Engineer: The target is a DUF3717 domain-containing protein from Paraburkholderia sediminicola: MDQQPALPEEPHVTIVDVENAINVWRNRSPSPVSDDEPLILCTQARTLADLYGRMIVDRRTSVPIANVTAAQKVALEQAKP

The starting nanobody, numbered sequentially like the target, is: QVQLVESGGGLVQPRGSLRLSCAASGFTFDIYVMSWYRQAPGKEREMVSTIAPSDDSTNYSDSVKGRFTISRDNAKNTVYLHMNSLKPEDTAVYYCNARLLNGRPWGQGTQVTVSS

This is the structural model for those sequences.
């Protein structure tokens, strides 16, 4: 019972994950690492801002991975430490 | 260099209308979730309306739903709050906010006063 729920639940992305990822991409923009990534950082921040906005408007703290686009998944993965 | 400047407030009669504007500069406006908040004397600041970057997604507090409309104009880096059927309980200082904008504090707001 504990090892196998009735149906596996879909993986979810939390609003905290999205917020952390947006902050990572924003911090990279002013980082001493490079000035040559501003367009890439803007793109990742843009697609995550769309996801974040839907979550805020819908008052949701998580969404199923099926509701997350491929670009958003990549931006979330690339923000991980 | 980042600025959010609210304007359009004033004194208005009940059932009147106002349009608030929030002019943004110093950041990539079109990728931010924008919200209007208000704070009446002695009360906590409360959300009034939110608009996602795509204009397809909006949210309103129950107290303003059907009377207020949020919109944005990305070419002008501006978000609007069209307020119709104003009531004395709408009296407050109104603020706009860009969600998750690093280092961006609340602006000074714009006062809306609905007098009977």
């Amino acid at each position: 019972m504990d090892q196998q729920p009735a149906l596996p639940e879909e993986p979810h992305v939390t609003i905290v994950d999205v917020e952390n990822a947006i902050n990572v991409w924003r911090n990279r923009s002013p980082s001493p690492v490079s000035d040559d990534e501003p367009l890439i950082l803007c793109t990742q921040a843009r697609t995550l801002a769309d996801l974040y906005g839907r979550m805020i408007v819908d008052r949701r703290t998580s969404v199923p991975i099926a509701n997350v686009t491929a670009a958003q998944k990549v931006a979330l993965e690339q923000a991980k430490p | 260099q980042v600025q959010l400047v609210e304007s359009g407030g004033g004194l208005v009669q009940p059932r009147g209308s106002l349009r608030l504007s929030c002019a943004a500069s110093g950041f990539t406006f079109d990728i931010y979730v924008m919200s209007w908040y208000r704070q009446a004397p002695g009360k906590e600041r409360e959300m009034v309306s939110t608009i996602a970057p795509s204009d397809d997604s909006t949210n309103y507090s129950d107290s303003v739903k059907g009377r207020f409309t949020i919109s944005r104009d990305n070419a002008k880096n501006t978000v609007y709050l069209h307020m119709n059927s104003l009531k004395p309980e709408d009296t407050a200082v109104y603020y706009c906010n860009a969600r998750l904008l690093n280092g961006r504090p609340w602006g000074q707001g714009t006062q809306v006063t609905v007098s009977s």

Analyst: Every structure, gain, loss and tie here is computed rather than measured.

Engineer: The first design is T28L, in CDR1. Thr28 has no known contacts, since the starting nanobody, our reference, cannot be placed reliably. Better, worse or tie?

Analyst: A predicted tie. This extra hydrophobic side chain alone leaves the placement uncertain.

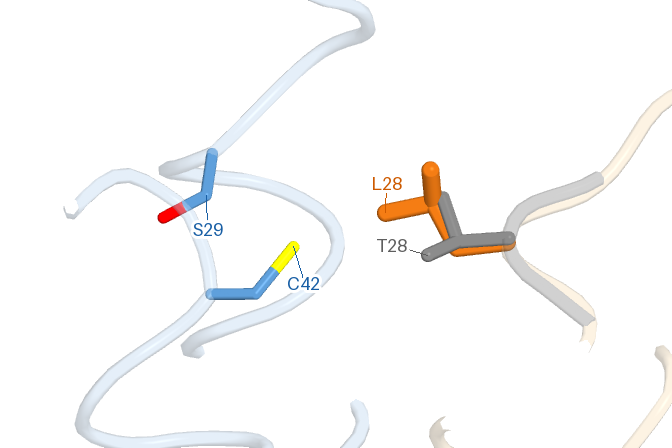
T28L near target Ser29 and Cys42, with old side chains gray, new ones orange and target residues blue. Dashes in these pictures mark polar contacts in a single prediction; a bond that most other predictions lack is treated as absent in the text.

Engineer: Do T28Y, I31L, R99F and N102L, all at positions without known contacts, strengthen predicted binding?

Analyst: No, predicted binding weakens. With no dependable pose, the cause is unclear.

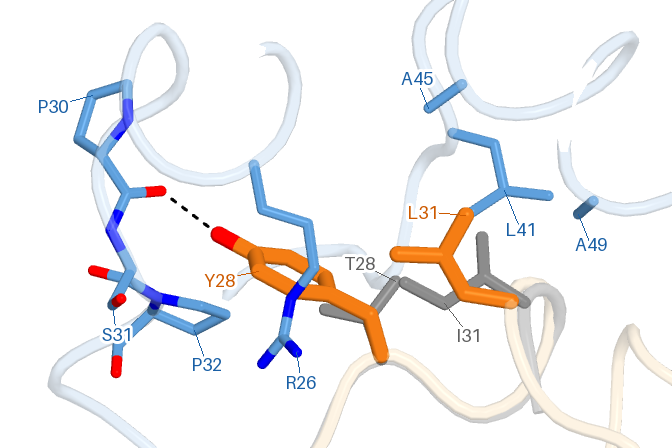
T28Y and I31L near target Arg26, Leu41 and Ala49.

Engineer: How does predicted affinity respond to D30S with L100Y, again without known contacts?

Analyst: Predicted affinity holds steady. Removing a CDR1 charge while adding a CDR3 aromatic leaves the pose unresolved.

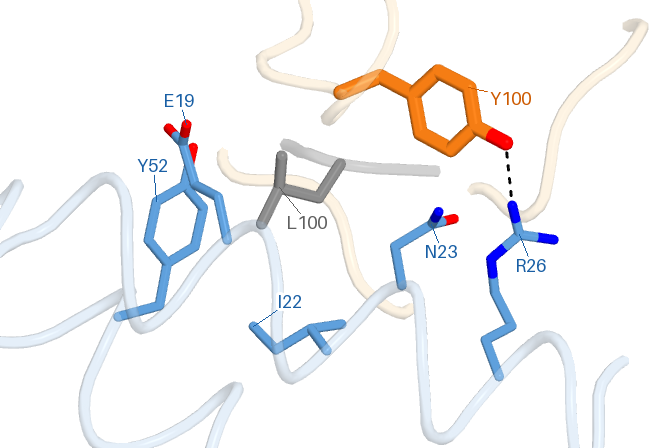
L100Y near target Ile22, Arg26 and Tyr52.

Engineer: Are L101I and N102Q, in the still unplaced CDR3, likely to reinforce the interaction?

Analyst: No, it is likely left as is. Both are conservative, and no trustworthy pose emerges.

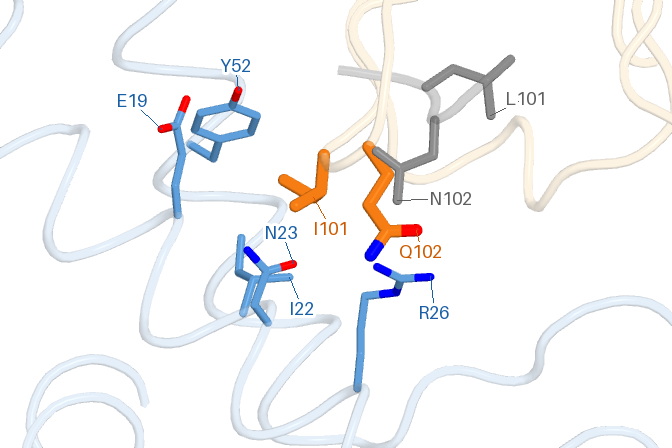
L101I and N102Q near target Glu19, Ile22 and Tyr52.

Engineer: Is T28L with L100F, neither site having established contacts, predicted to bind weaker or stronger?

Analyst: Much stronger, by prediction, and this becomes the reference. A clear pose appears, with Leu28 against target Leu39 and Phe100 against target Ile22, Ala49 and Tyr52. The ring probably anchors CDR3 in that hydrophobic patch. Since T28L alone ties, Phe100 matters, though it may need Leu28.

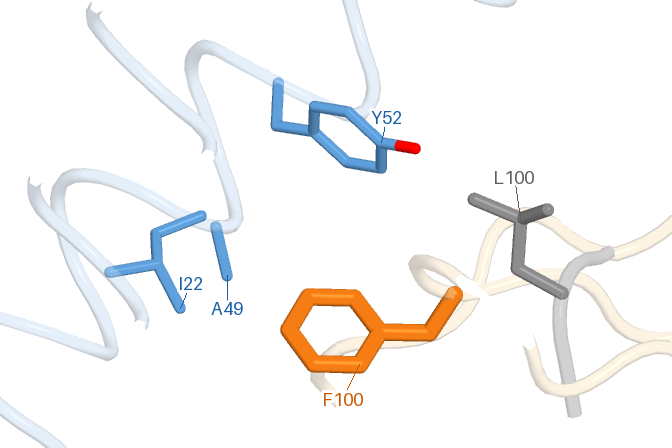
L100F with target Ile22, Ala49 and Tyr52.

Engineer: In CDR2, Ser54 hydrogen-bonds to target Asp50. What does S54R do?

Analyst: It enhances predicted binding and is carried forward. The arginine lies against Asp50 and forms a salt bridge, apparently outweighing repulsion from the target's nearby Arg46.

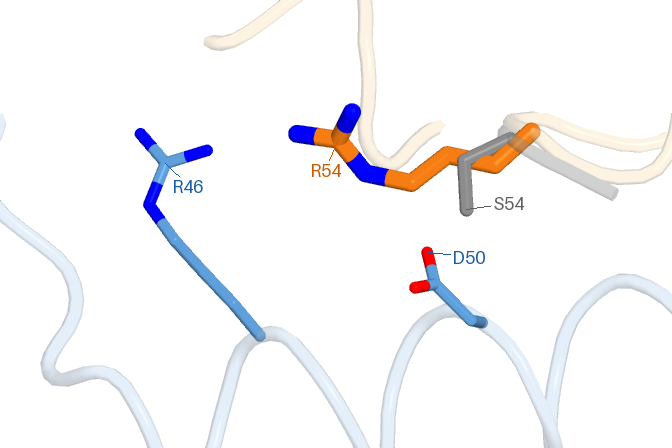
S54R with target Arg46 and Asp50.

Engineer: Next come I31V, A52S, D55G and R104Q. Ile31 touches target Leu41 and Ala49, Ala52 touches target Val57, Asp55 salt-bridges target Arg54, and Arg104 has no lasting partner. Better, worse or tie?

Analyst: Better in the prediction, so all four join the reference. Val31 adds target Arg46, Ser52 shifts to target Arg54, and Gly55 and Gln104 make no stable contact. The binder's Leu28, Asp56 and Phe100 gain target Ile40, Arg54 and Leu41, respectively. Closer seating may repay the lost salt bridge, but no single mutation can be credited.

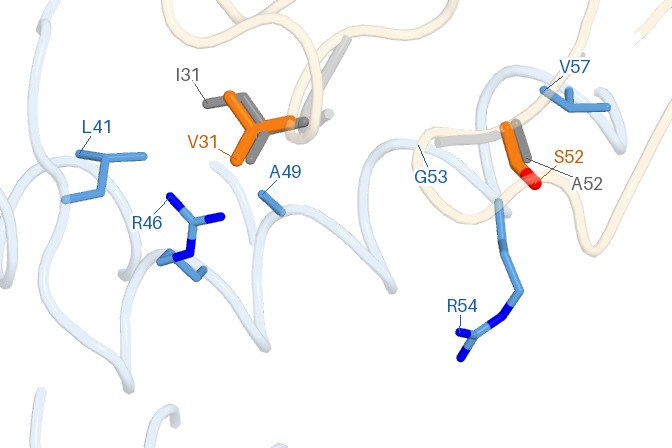
I31V and A52S with target Leu41, Arg46, Arg54 and Val57.

Engineer: Do G26R, S52G, F100W and L101F strengthen predicted binding? Gly26 grazes target Ser34 and Leu39, Ser52 meets target Arg54, Phe100 fills its patch, and Leu101 contacts target Glu19, Ile22, Arg26 and Tyr52.

Analyst: No, predicted binding weakens sharply. On the target, Trp100 loses Leu41, Phe101 trades Arg26 for Asn23, Gly52 loses Arg54, and Arg26 of the binder only brushes Asp35. The larger rings may unseat the binder, though the other mutations could contribute.

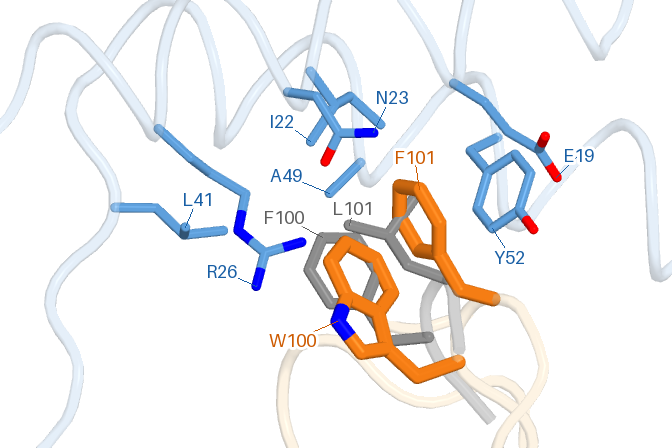
F100W and L101F with target Ile22, Arg26, Leu41 and Tyr52.

Engineer: CDR2's Pro53 rests on target Gly53. What happens to predicted affinity with P53S?

Analyst: Predicted affinity falls. Serine only skims target Ala49 and Asp50, and the binder's Ser52 and Asp56 both leave target Arg54. Proline probably stiffens the loop and fits the helix surface that glycine leaves open.

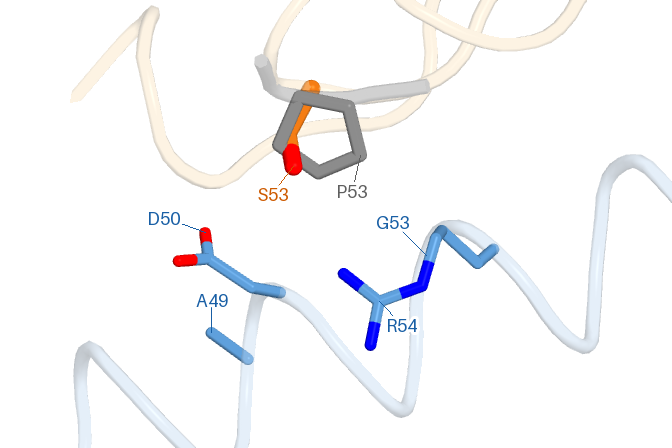
P53S with target Ala49, Asp50, Gly53 and Arg54.

Engineer: Are V31I, S52A, F100L and G103N likely to reinforce the interaction? The first three restore starting residues at sites touching target Leu41 or Arg54, while Gly103 grazes target Glu37.

Analyst: No, it is predicted to be badly undermined. Leu100 keeps only target Tyr52, Ile31 loses target Leu41, Ala52 loses target Arg54, and Asn103 has no lasting contact. Leucine plausibly underfills the patch, and a new backbone hydrogen bond from Leu101 to target Tyr52 does not compensate.

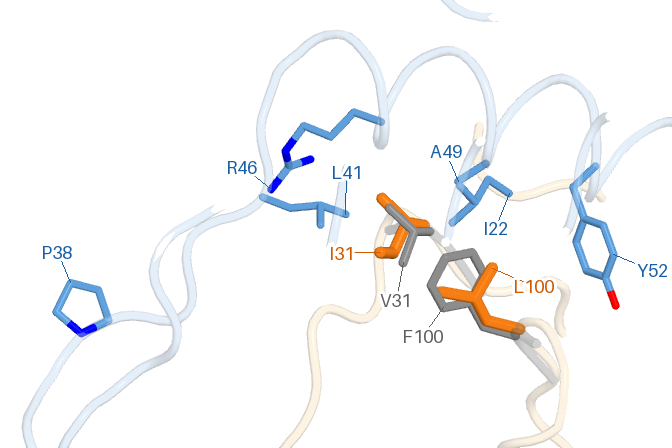
F100L and V31I with target Ile22, Leu41, Ala49 and Tyr52.

Engineer: Is the design with L28K, V31T, T58R and F100P expected to bind weaker or stronger? Leu28 covers target Leu39, Ile40 and Leu41, Val31 and Phe100 share that Leu41, and Thr58 brushes target Val57.

Analyst: Far weaker, by prediction, and the pose becomes unreliable. Three hydrophobic anchors turn charged, polar or smaller at once, probably dismantling the cluster around target Leu41.

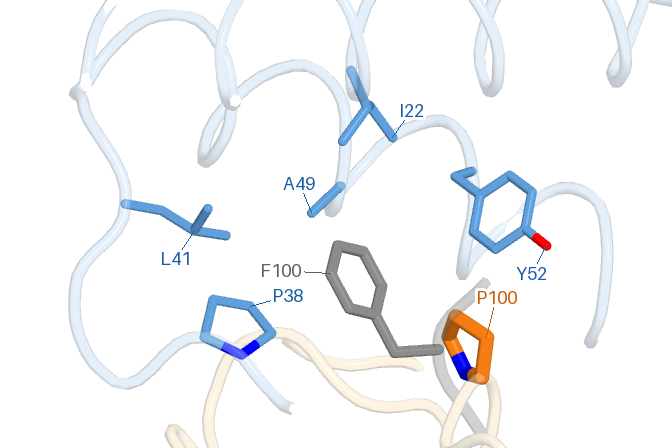
F100P with target Ile22, Leu41, Ala49 and Tyr52.

Engineer: What do R54T, S57D, R99H and F100Y do? The binder's Arg54, Ser57 and Arg99 contact target Asp50, Val57 and Ile56, respectively, and Phe100 occupies its patch.

Analyst: They greatly impair predicted binding. Thr54 forfeits the salt bridge, and Tyr100 retains only target Ala49, perhaps because its hydroxyl suits the patch poorly. His99 keeps target Ile56. Asp57 bridges to target Arg54 but approaches the like-charged target Asp58.

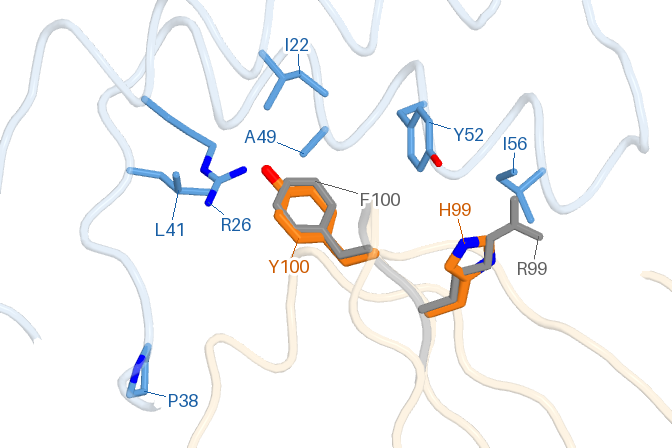
F100Y and R99H with target Ile22, Ala49, Tyr52 and Ile56.

Engineer: Now G26A, L28P, V33G and D56P. Gly26 and Leu28 meet the target's Leu39 loop, Val33 contacts target Gly53, Ile56 and Val57, and Asp56 leans on target Arg54. Better, worse or tie?

Analyst: Far worse by prediction, with no credible placement. Glycine strips away hydrophobic surface, and the prolines may distort two binding loops.

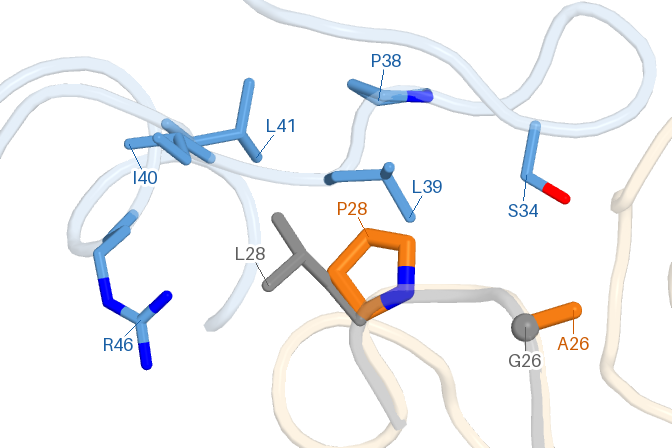
G26A and L28P with target Ser34, Leu39, Ile40 and Leu41.

Engineer: Do G26Y and G103Y strengthen computed binding? These glycines lightly touch target Ser34, Leu39 and Glu37.

Analyst: No, predicted binding weakens. Neither tyrosine finds a steady partner, and Leu28 loses target Ile40. The loops may need glycine's small size or flexibility.

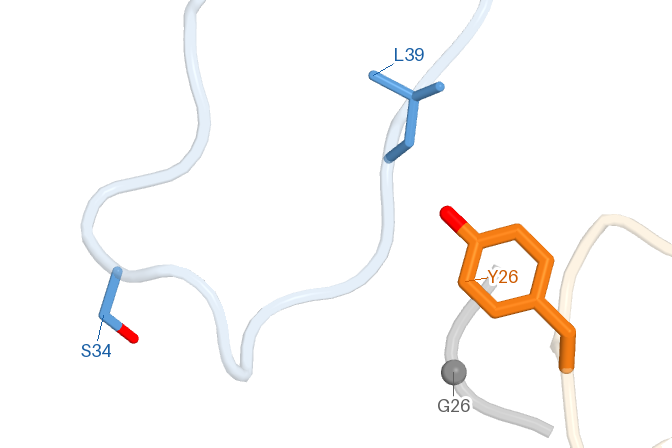
G26Y near target Ser34 and Leu39.

Engineer: How does modelled affinity change with G26A and N59D? Gly26 sits at the rim, and Asn59 hydrogen-bonds to the backbone of target Val57.

Analyst: Predicted affinity falls. Asp59 gains a salt bridge to target Arg59 but, lacking an amide donor, loses the hydrogen bond. Ala26 makes no lasting contact. Phe27 gains target Pro38, yet Leu28, Val31 and Ser52 each lose a partner, suggesting a shifted fit.

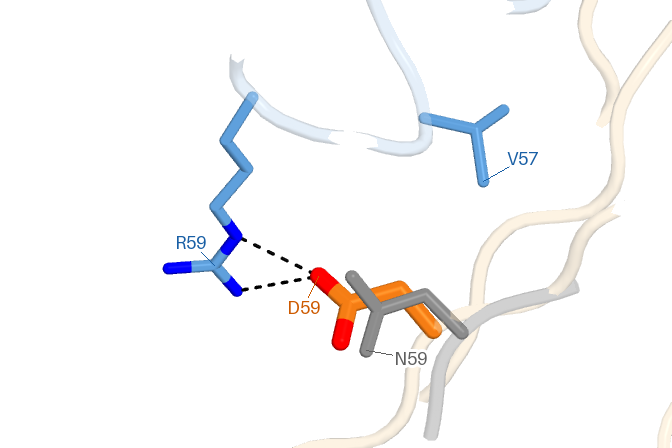
N59D with target Val57 and Arg59.

Engineer: Are V31D and N59E likely to reinforce the interaction? Val31 contacts target Leu41, Arg46 and Ala49, and Asn59 has that backbone bond.

Analyst: No, it is likely undermined severely. Asp31 keeps only Ala49 and sits near target Asp50, where repulsion is plausible. Glu59 loses the hydrogen bond, and the binder's Asp30 loses its salt bridge to target Arg46.

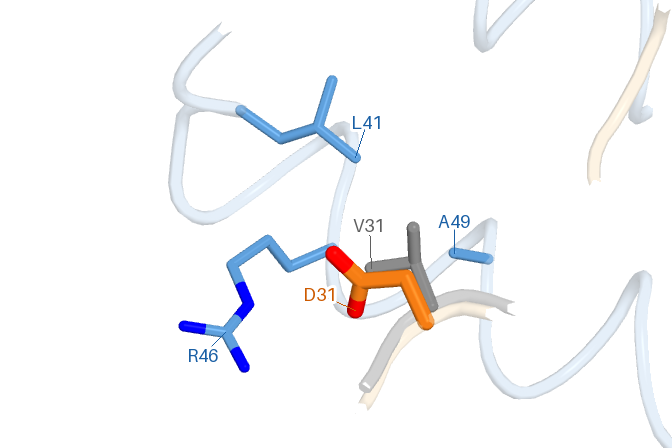
V31D with target Leu41, Arg46 and Ala49.

Engineer: Is F27W with L28P predicted to bind weaker or stronger? Phe27 skims target Glu37 through Leu39, and Leu28 spans target Leu39 through Leu41.

Analyst: Weaker, in the prediction. Trp27 settles against target Pro38, but Pro28 holds only Leu41, probably for lack of reach. The binder's Ser52 and Asp56 also lose target Arg54.

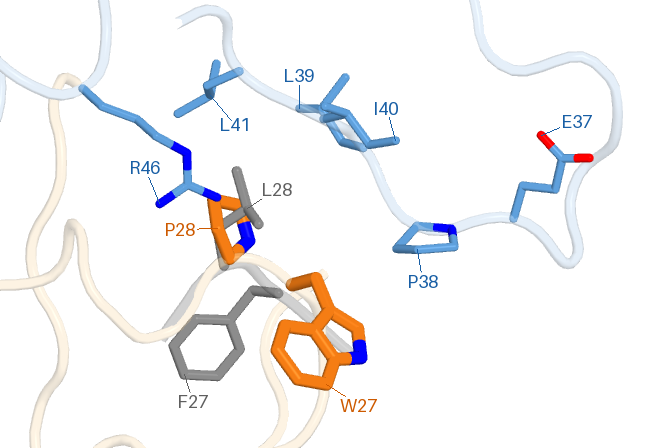
F27W and L28P with target Pro38, Leu39, Ile40 and Leu41.

Engineer: Which design is best overall, and what does this target want?

Analyst: The best carries T28L, I31V, A52S, S54R, D55G, L100F and R104Q, and is predicted to bind far better than the start: QVQLVESGGGLVQPRGSLRLSCAASGFLFDVYVMSWYRQAPGKEREMVSTISPRGDSTNYSDSVKGRFTISRDNAKNTVYLHMNSLKPEDTAVYYCNARFLNGQPWGQGTQVTVSS

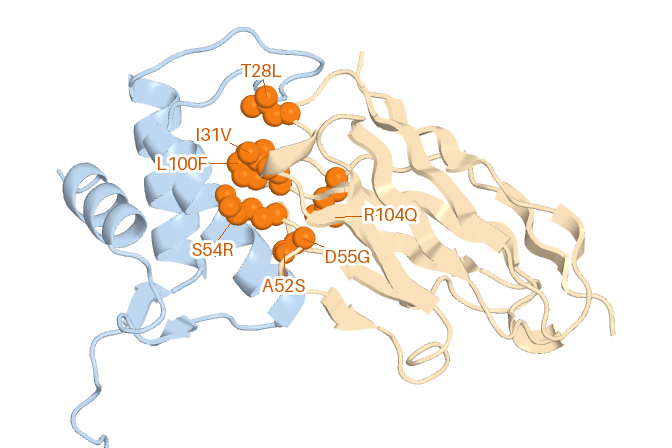
The final complex, target pale blue and binder pale orange, with mutated side chains as orange spheres.

Analyst: The predictions favor a hydrophobic cluster around target Leu41, built from the binder's Leu28, Val31 and Phe100. Phe100 and Leu101 also cover target Ile22 and Tyr52, while Val33 and Pro53 fit against the helix at target Gly53. Around these, the predictions favor arginine at binder position 54 for target Asp50, aspartate at 30 for target Arg46, and an amide at 59 for the backbone of target Val57.

They disfavor serine at binder position 53. Other cautions come from combined mutations and are less certain: avoid charges or prolines in the hydrophobic cluster, replacements for Phe100 or Gly26, and acids at 59. A new salt bridge need not help when the surrounding packing loosens.